# Shaping a nanobody against a response regulator receiver protein

Oily side chains gain from being covered, while charged and polar groups pay for leaving water unless they find new partners. A binder has to satisfy both on one small patch. Here the patch belongs to a bacterial response regulator receiver protein, and the binder is a 123-residue nanobody with three binding loops, CDR1 to CDR3. All structures and binding effects are computed, not measured, and may be mistaken.

Target sequence: MKTILFVEDEPTLQKTLSLALEQEGYTVKNALDGEIGLNLAKEIKPDLILLDLILPKMDGFEVLDELKKDDSTKSIPVIVLTNLESSQDIEKALVLGANTYLVKANYDLKEVIDKVKENIK

Starting nanobody: QVQLVESGGGLVQAGGSLRLSCAASGFTERIRVMGWYRQAPGKEREFVAAIPWSYDTTYYADSVKGRFTISRDNAKNTVYLQMNSLKPEDTAVYYCAVKVRSGSGSFSFYEYWGQGTQVTVSS

Backbone model:
Amino acid sequence: MKTILFVEDEPTLQKTLSLALEQEGYTVKNALDGEIGLNLAKEIKPDLILLDLILPKMDGFEVLDELKKDDSTKSIPVIVLTNLESSQDIEKALVLGANTYLVKANYDLKEVIDKVKENIK
Amino acid sequence: QVQLVESGGGLVQAGGSLRLSCAASGFTERIRVMGWYRQAPGKEREFVAAIPWSYDTTYYADSVKGRFTISRDNAKNTVYLQMNSLKPEDTAVYYCAVKVRSGSGSFSFYEYWGQGTQVTVSS
């Protein structure tokens, strides 16, 4: 059973995507802010992280940087799922170690699930 | 087919300098990030430096900050690594890497690696 950590502060999207991923056979753990997200990533060592960059407490760039600096979490694939879409935001996330970058406004649910399946191994 | 060609490696005395270059070719998608990694004998490949393709901020591993400088020439699809004040612990194979956008409707990225160039720093 593969576990996904979903770090997202918007509850409707969090519930909708979590249910869809659970229907695909994944266990989903949720965090509503970056500090909780980082702590859970270190505690549970998920098989994949879905990460919004716009988060309360600790923003998603900081979470990503901390995940990729720590030997215990740096190998976990990270898919960014966020409304930020500038080239600078995308390139910063890639430099910090994100595996894939998805813009919320441009994606349907199936595309997110497909990208999870491509990266979770 | 995407190709990365590294050059500029060699043998140098401690305190010396080398300049690496890496030219990327054979792609139709936009480059997003280029960078350098290194692997010393018996160790895992580690990050050295990266430069995004659309803005001026550069990123470095703590072990090389202040000594190494990454730069790019977008017209040539080339990245450079100026390595100054070299130490024996900098001895490694240096790999160039590039992340390019895939052609799909998502912002998925392919990562390509060069064959590496040897840097040896003698004491």
């Amino acid at each position: 059973m593969k576990t996904i950590l979903f770090v997202e502060d918007e509850p409707t999207l969090q519930k909708t995507l979590s249910l869809a991923l659970e229907q695909e056979g994944y266990t989903v753990k949720n965090a509503l802010d970056g500090e909780i997200g980082l702590n859970l990533a270190k505690e549970i060592k998920p098989d994949l992280i879905l990460l919004d960059l716009i988060l309360p407490k600790m923003d998603g760039f900081e979470v990503l940087d901390e995940l990729k600096k720590d030997d215990s979490t740096k190998s976990i694939p990270v898919i960014v799922l966020t409304n930020l879409e500038s080239s600078q935001d995308i390139e910063k996330a890639l430099v910090l170690g994100a595996n894939t970058y998805l813009v919320k406004a441009n994606y349907d649910l199936k595309e997110v699930i497909d990208k999870v399946k491509e990266n979770i191994k | 087919q995407v190709q990365l060609v590294e050059s500029g490696g060699g043998l140098v005395q401690a305190g010396g300098s080398l300049r690496l270059s890496c030219a990327a070719s054979g792609f139709t998608e936009r480059i997003r990030v280029m960078g350098w990694y290194r692997q010393a004998p018996g160790k895992e490949r580690e990050f050295v430096a990266a430069i995004p393709w659309s803005y001026d901020t550069t990123y470095y591993a703590d072990s090389v900050k202040g000594r190494f400088t990454i730069s790019r020439d977008n017209a040539k699809n080339t990245v450079y690594l100026q390595m100054n004040s070299l130490k024996p612990e900098d001895t490694a194979v240096y790999y160039c890497a590039v992340k390019v956008r895939s052609g799909s409707g998502s912002f998925s990225f392919y990562e390509y690696w060069g064959q590496g160039t040897q840097v040896t720093v003698s004491s």

Positions run sequentially along each chain, without antibody numbering. Each design is compared with the parent, the best design so far, and substitutions are always in the binder.

## Around the three loops

What comes of P to Y at position 52 with S to G at position 54? Predicted affinity falls. These CDR2 substitutions add an aromatic ring and remove a hydroxyl, but neither the starting nanobody nor this design has a reliable placement on the target, so contacts cannot explain the result.

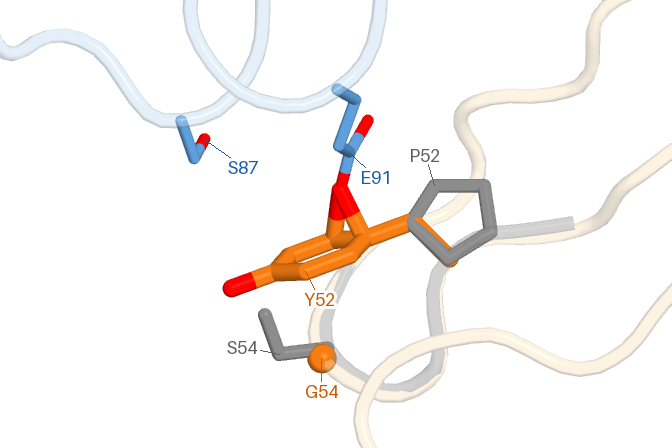
P to Y at 52 and S to G at 54 with target S87 and E91, the old binder overlaid on the new pose; close-ups show old side chains gray, new ones orange and target residues blue. In every panel, a dashed line is a polar contact in that particular model; the discussion ignores those that don't recur across predictions.

How does S to G at position 108 fare? Predicted affinity stays about level. CDR3 loses a small polar side chain, and the binding geometry remains uncertain. The parent is kept.

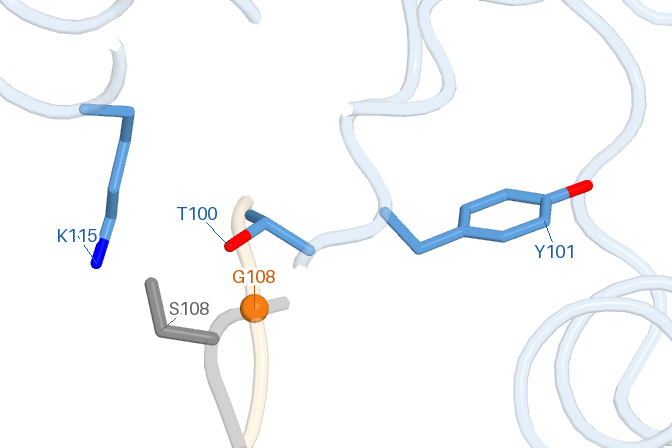
S to G at 108, with target T100, Y101 and K115.

What does R to I at position 32 do? It lowers predicted affinity. A branched hydrocarbon replaces a positive charge in CDR1, with no trustworthy pose to show why that matters.

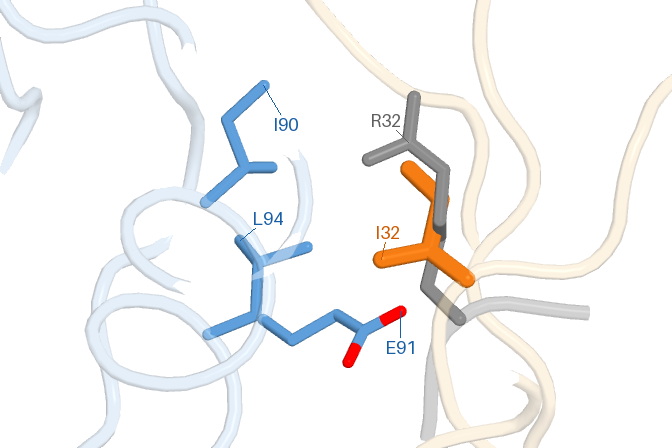
R to I at 32, with target I90, E91 and L94.

And S to I at position 54? Predicted affinity falls. CDR2 exchanges a hydroxyl for oily bulk, but its partners on the target are still unresolved.

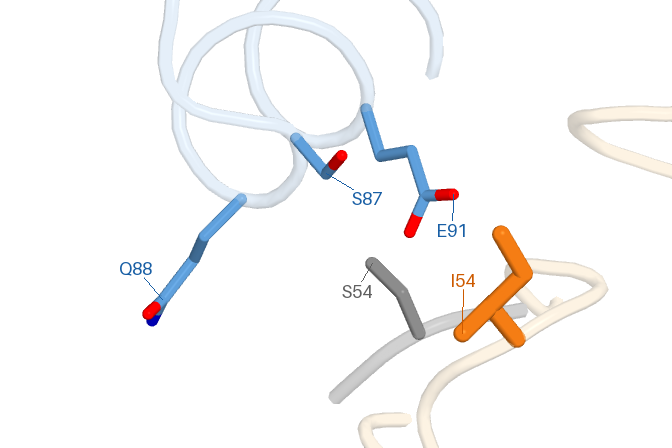
S to I at 54, with target S87, Q88 and E91.

What follows from Y to V at position 59 with F to N at position 107? The pair lowers predicted affinity. CDR2 and CDR3 each lose an aromatic ring, and without a settled pose neither loss can be singled out.

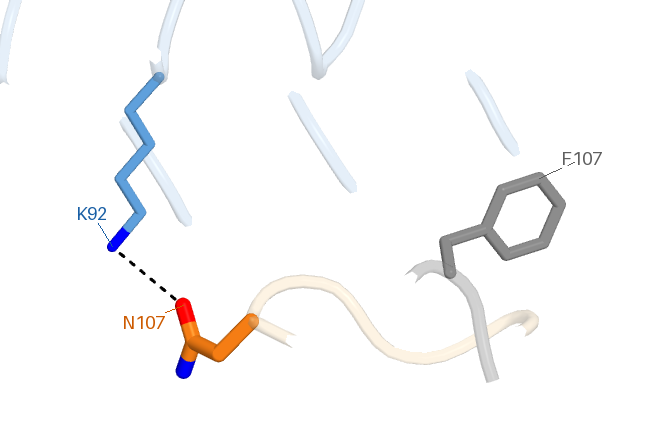
F to N at 107 with target K92, the old binder overlaid on the new pose.

How about S to N at position 54 with K to R at position 99? Predicted affinity drops. The first keeps CDR2 polar and the second keeps a positive charge in CDR3, but the placement is too uncertain to interpret.

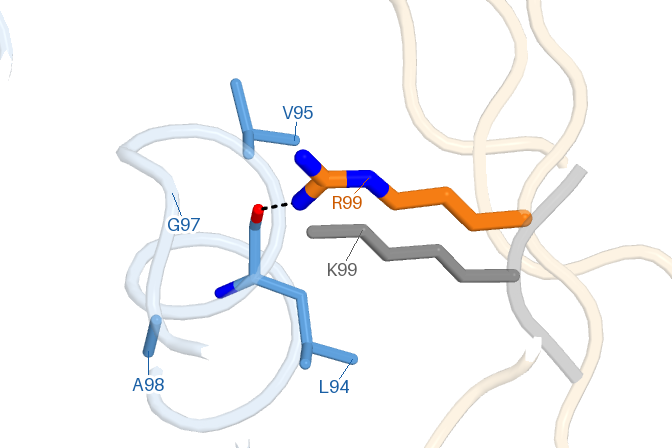
K to R at 99, with target L94, V95, G97 and A98.

What happens with W to R at position 53 and Y to I at position 59? Predicted affinity falls. CDR2 gives up two aromatic side chains, and there are again no dependable contacts to compare.

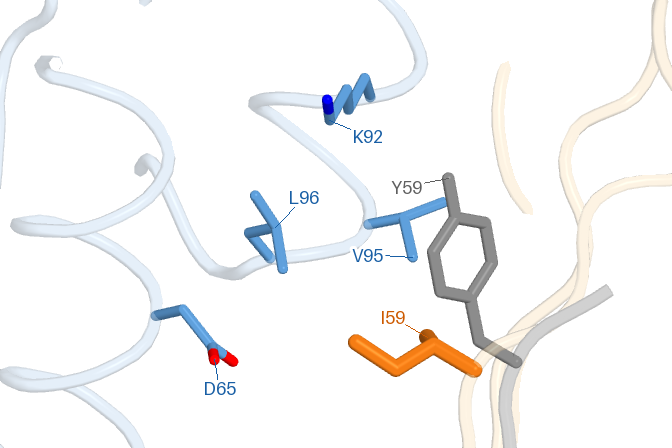
Y to I at 59, with target D65, K92, V95 and L96.

Where does P to G at position 52 lead? Predicted affinity rises, and this design becomes the parent. The nanobody now has a credible pose, with CDR2 against the target helix bearing E91 and V95. Binder G52 only grazes those two residues, so the benefit is probably indirect. Proline restricts the backbone, whereas glycine is flexible and takes little room, which may let its neighbors settle against the helix.

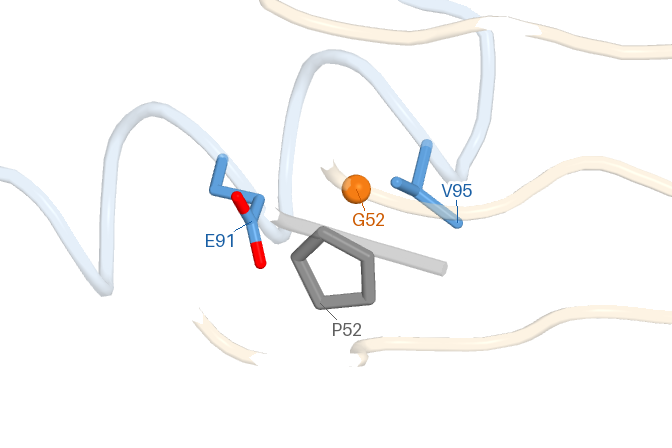
P to G at 52, with target E91 and V95.

## The helix face and its borders

What is the effect of T to K at position 57 with S to W at position 106? Predicted affinity falls sharply. In the parent, binder T57 hydrogen-bonds to target E91 and rests against E91 and V95, while binder S106 in CDR3 lies against target Y107. With both replaced, the pose becomes unreliable. Either larger side chain could be crowding the interface.

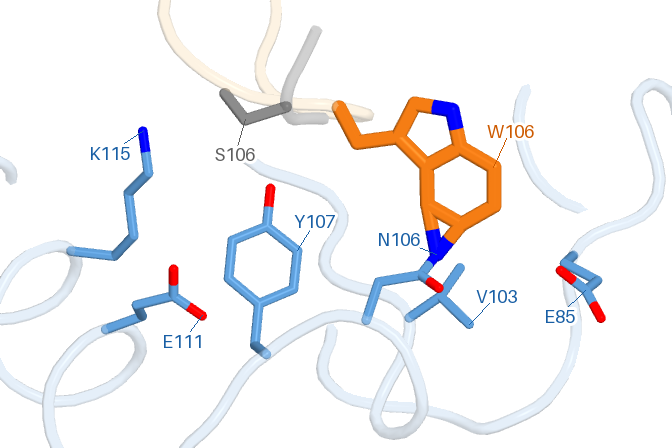
S to W at 106, with target E85, V103, N106, Y107, E111 and K115.

What about S to Y at position 106 alone? Predicted affinity falls. The binder's serine touches target Y107, but the tyrosine meets target I90 instead. The change of partner suggests that the ring does not fit where serine sits and forces a rearrangement.

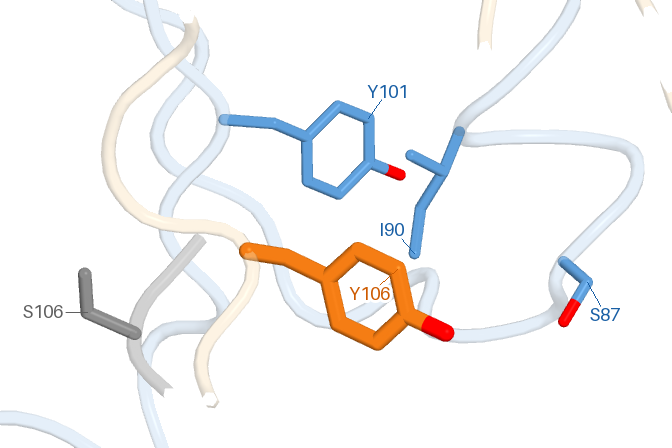
S to Y at 106 with target S87, I90 and Y101, the old binder overlaid on the new pose.

How does Y to R at position 59 turn out? Predicted affinity rises, and the arginine is carried forward. Binder Y59 hydrogen-bonds to target D65 and covers target V95 and L96. R59 keeps that packing but bonds to the backbone of V95 instead. Backbone carbonyls at a helix end often lack partners, so a long side chain tipped with hydrogen-bond donors plausibly suits this spot. The gain comes even though binder T57 loses its bond and packing with target E91.

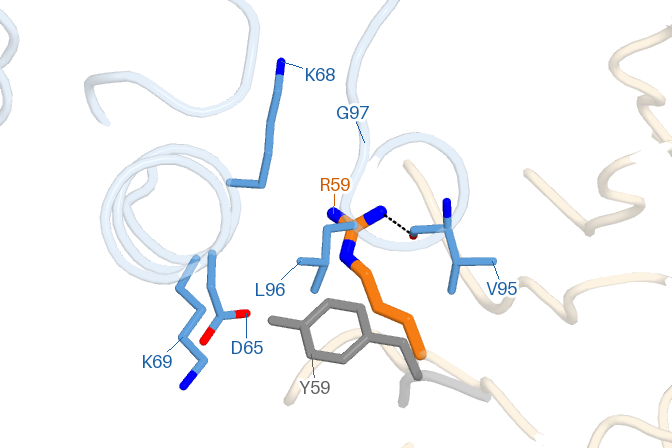
Y to R at 59, with target D65, K68, K69, V95, L96 and G97.

What do R to I at position 32 and S to H at position 54 do together? Predicted affinity rises greatly, making this the parent. Binder R32 hydrogen-bonds to the side chain and backbone of target S87, whereas I32 nestles against target E91 and L94. Binder H54 keeps the serine's backbone bond to E91 and adds one from its side chain. Elsewhere, binder K99 gains a bond to the backbone of target N99.

Covering a leucine and giving a glutamate another partner both make chemical sense, but neither substitution can take the credit alone. The same isoleucine lowers predicted affinity in the starting nanobody, so its value seems to depend on its surroundings.

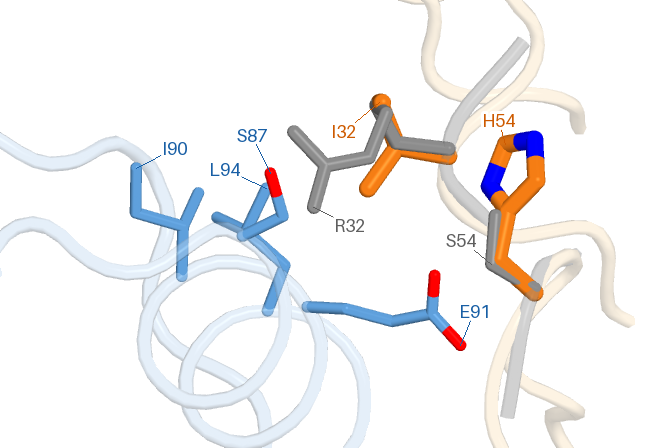
R to I at 32 and S to H at 54, with target S87, I90, E91 and L94.

## The helix ends and the neighboring strand

What results from R to F at position 59 with F to L at position 109? Predicted affinity falls. In this parent, binder R59 bonds to the backbone of both target V95 and L96. Phenylalanine still covers them and reaches target K68 and K69, but cannot make those bonds. In CDR3, F109 spans target I90, L94 and Y101, while leucine touches only L94 and T100.

Binder K99 also loses its hold on target L94 and N99, and binder F107 leaves target V103. A new backbone bond from binder G105 to target N106 evidently does not compensate. Either substitution could be responsible.

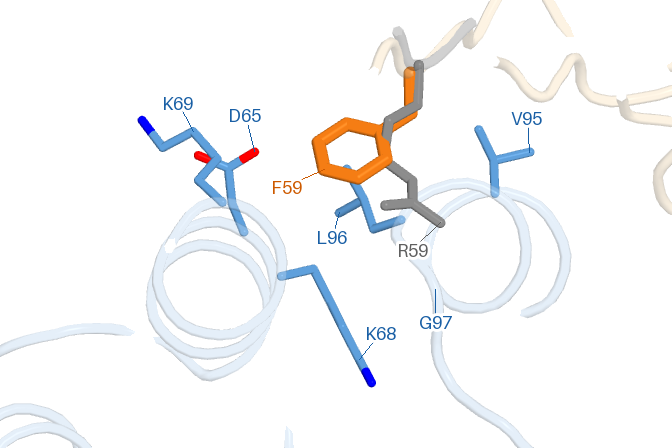
R to F at 59, with target D65, K68, K69, V95, L96 and G97.

How do Y to F at position 55 and F to L at position 107 fare? Predicted affinity rises, and both enter the parent. Binder F55 lies on target S87, Q88 and E91 just as tyrosine does, and keeps the backbone bond to E91, so the hydroxyl appears dispensable. Binder F107 touches target V103 and N106, whereas L107 settles on Y101 of the target strand. Leucine may fit that surface better, though its effect is not separated from that of F55.

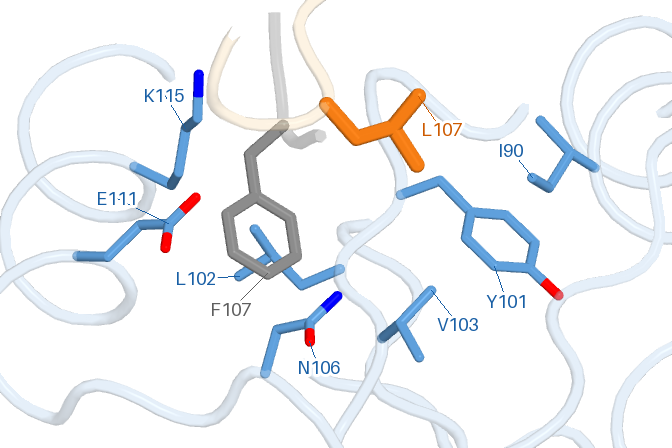
F to L at 107, with target I90, Y101, L102, V103, N106, E111 and K115.

What comes of F to W at position 55 with R to H at position 101? Predicted affinity drops. Tryptophan makes the same contacts as phenylalanine, with no new partner for its larger ring. Binder R101 in CDR3 only brushes target S87, and histidine has no lasting contact. Binder L107 also slips off target Y101, which may contribute, but the contacts do not show which substitution causes this.

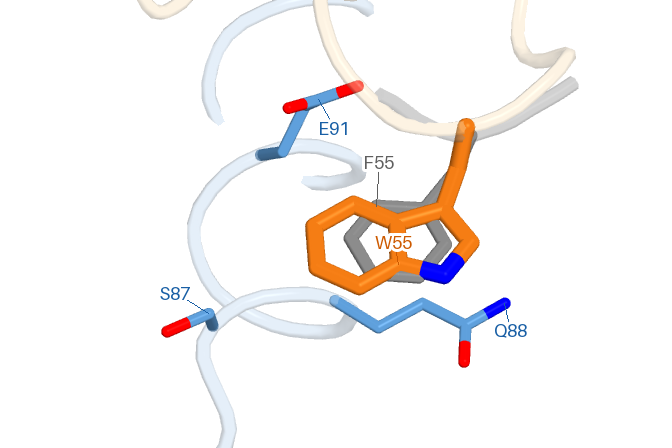
F to W at 55, with target S87, Q88 and E91.

And F to Y at position 55 with R to Y at position 59? Predicted affinity falls steeply. Binder position 55 keeps its contacts. Y59 still covers target V95 and L96, but trades arginine's bonds to their backbone for packing and hydrogen bonds with target D65. Binder L107 adds contact with target V103. These new contacts bring no net benefit, which fits the earlier preference for arginine at 59, although the restored hydroxyl at 55 may share the cost.

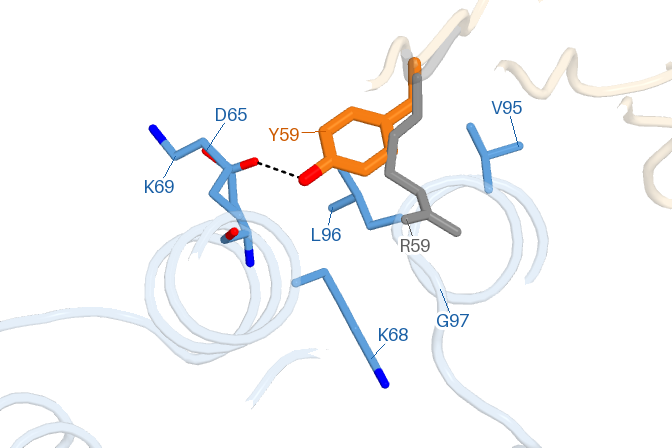
R to Y at 59, with target D65, K68, K69, V95, L96 and G97.

What does S to A at position 106 do? Predicted affinity is essentially unchanged, and the parent stays. The binder's serine skims target E111, and alanine skims target Y107. The hydroxyl seems to contribute little at this edge of the interface.

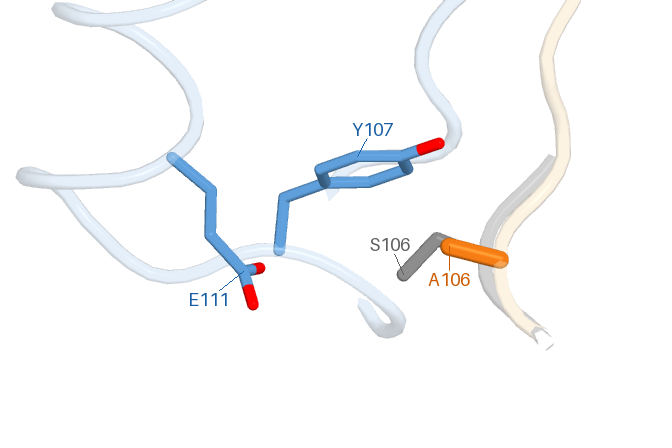
S to A at 106, with target Y107 and E111.

## What this target wants from a binder

The best design overall carries R to I at position 32, P to G at 52, S to H at 54, Y to F at 55, Y to R at 59 and F to L at 107. Its predicted affinity is far above that of the start, and its interface is modelled with confidence.

Final nanobody: QVQLVESGGGLVQAGGSLRLSCAASGFTERIIVMGWYRQAPGKEREFVAAIGWHFDTTRYADSVKGRFTISRDNAKNTVYLQMNSLKPEDTAVYYCAVKVRSGSGSLSFYEYWGQGTQVTVSS

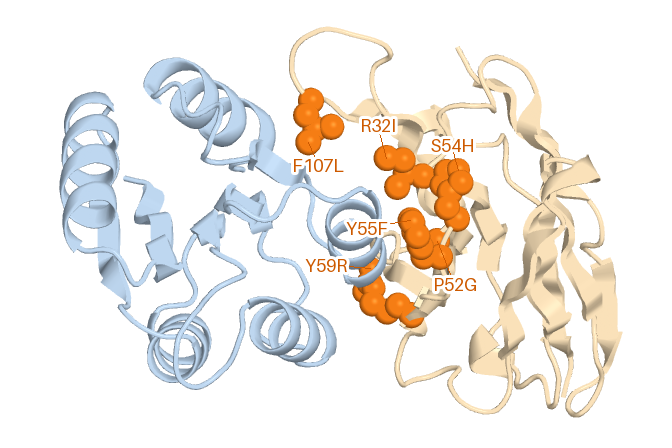
The final complex, with the target pale blue, the binder pale orange and side chains that differ from the start as orange spheres.

The predictions favor hydrophobic cover for the target helix and strand. Binder I32 and V33 meet target L94, with V33 and T57 on V95. Binder F55 lies over target S87, Q88 and E91. In CDR3, F109 bridges target I90, L94, T100 and Y101, and L107 joins it on Y101.

They also favor well-placed hydrogen-bond donors around that packing. Target E91 takes bonds from the backbone of binder W53, H54 and F55 and from the H54 side chain, an arrangement that glycine at 52 may permit. Long, basic side chains reach the target's backbone: binder R59 at V95 and L96, and binder K99 at A98 and N99. Binder S108 bonds to target K115, though its importance in this pose is untested.

The predictions argue against proline at binder position 52, aromatic rings in place of arginine at 59, and bulk at 106, where serine and alanine do about equally well. More tentatively, because the evidence comes from paired substitutions, they favor keeping T57, F55 and F109 over lysine at 57, a larger ring at 55 or leucine at 109.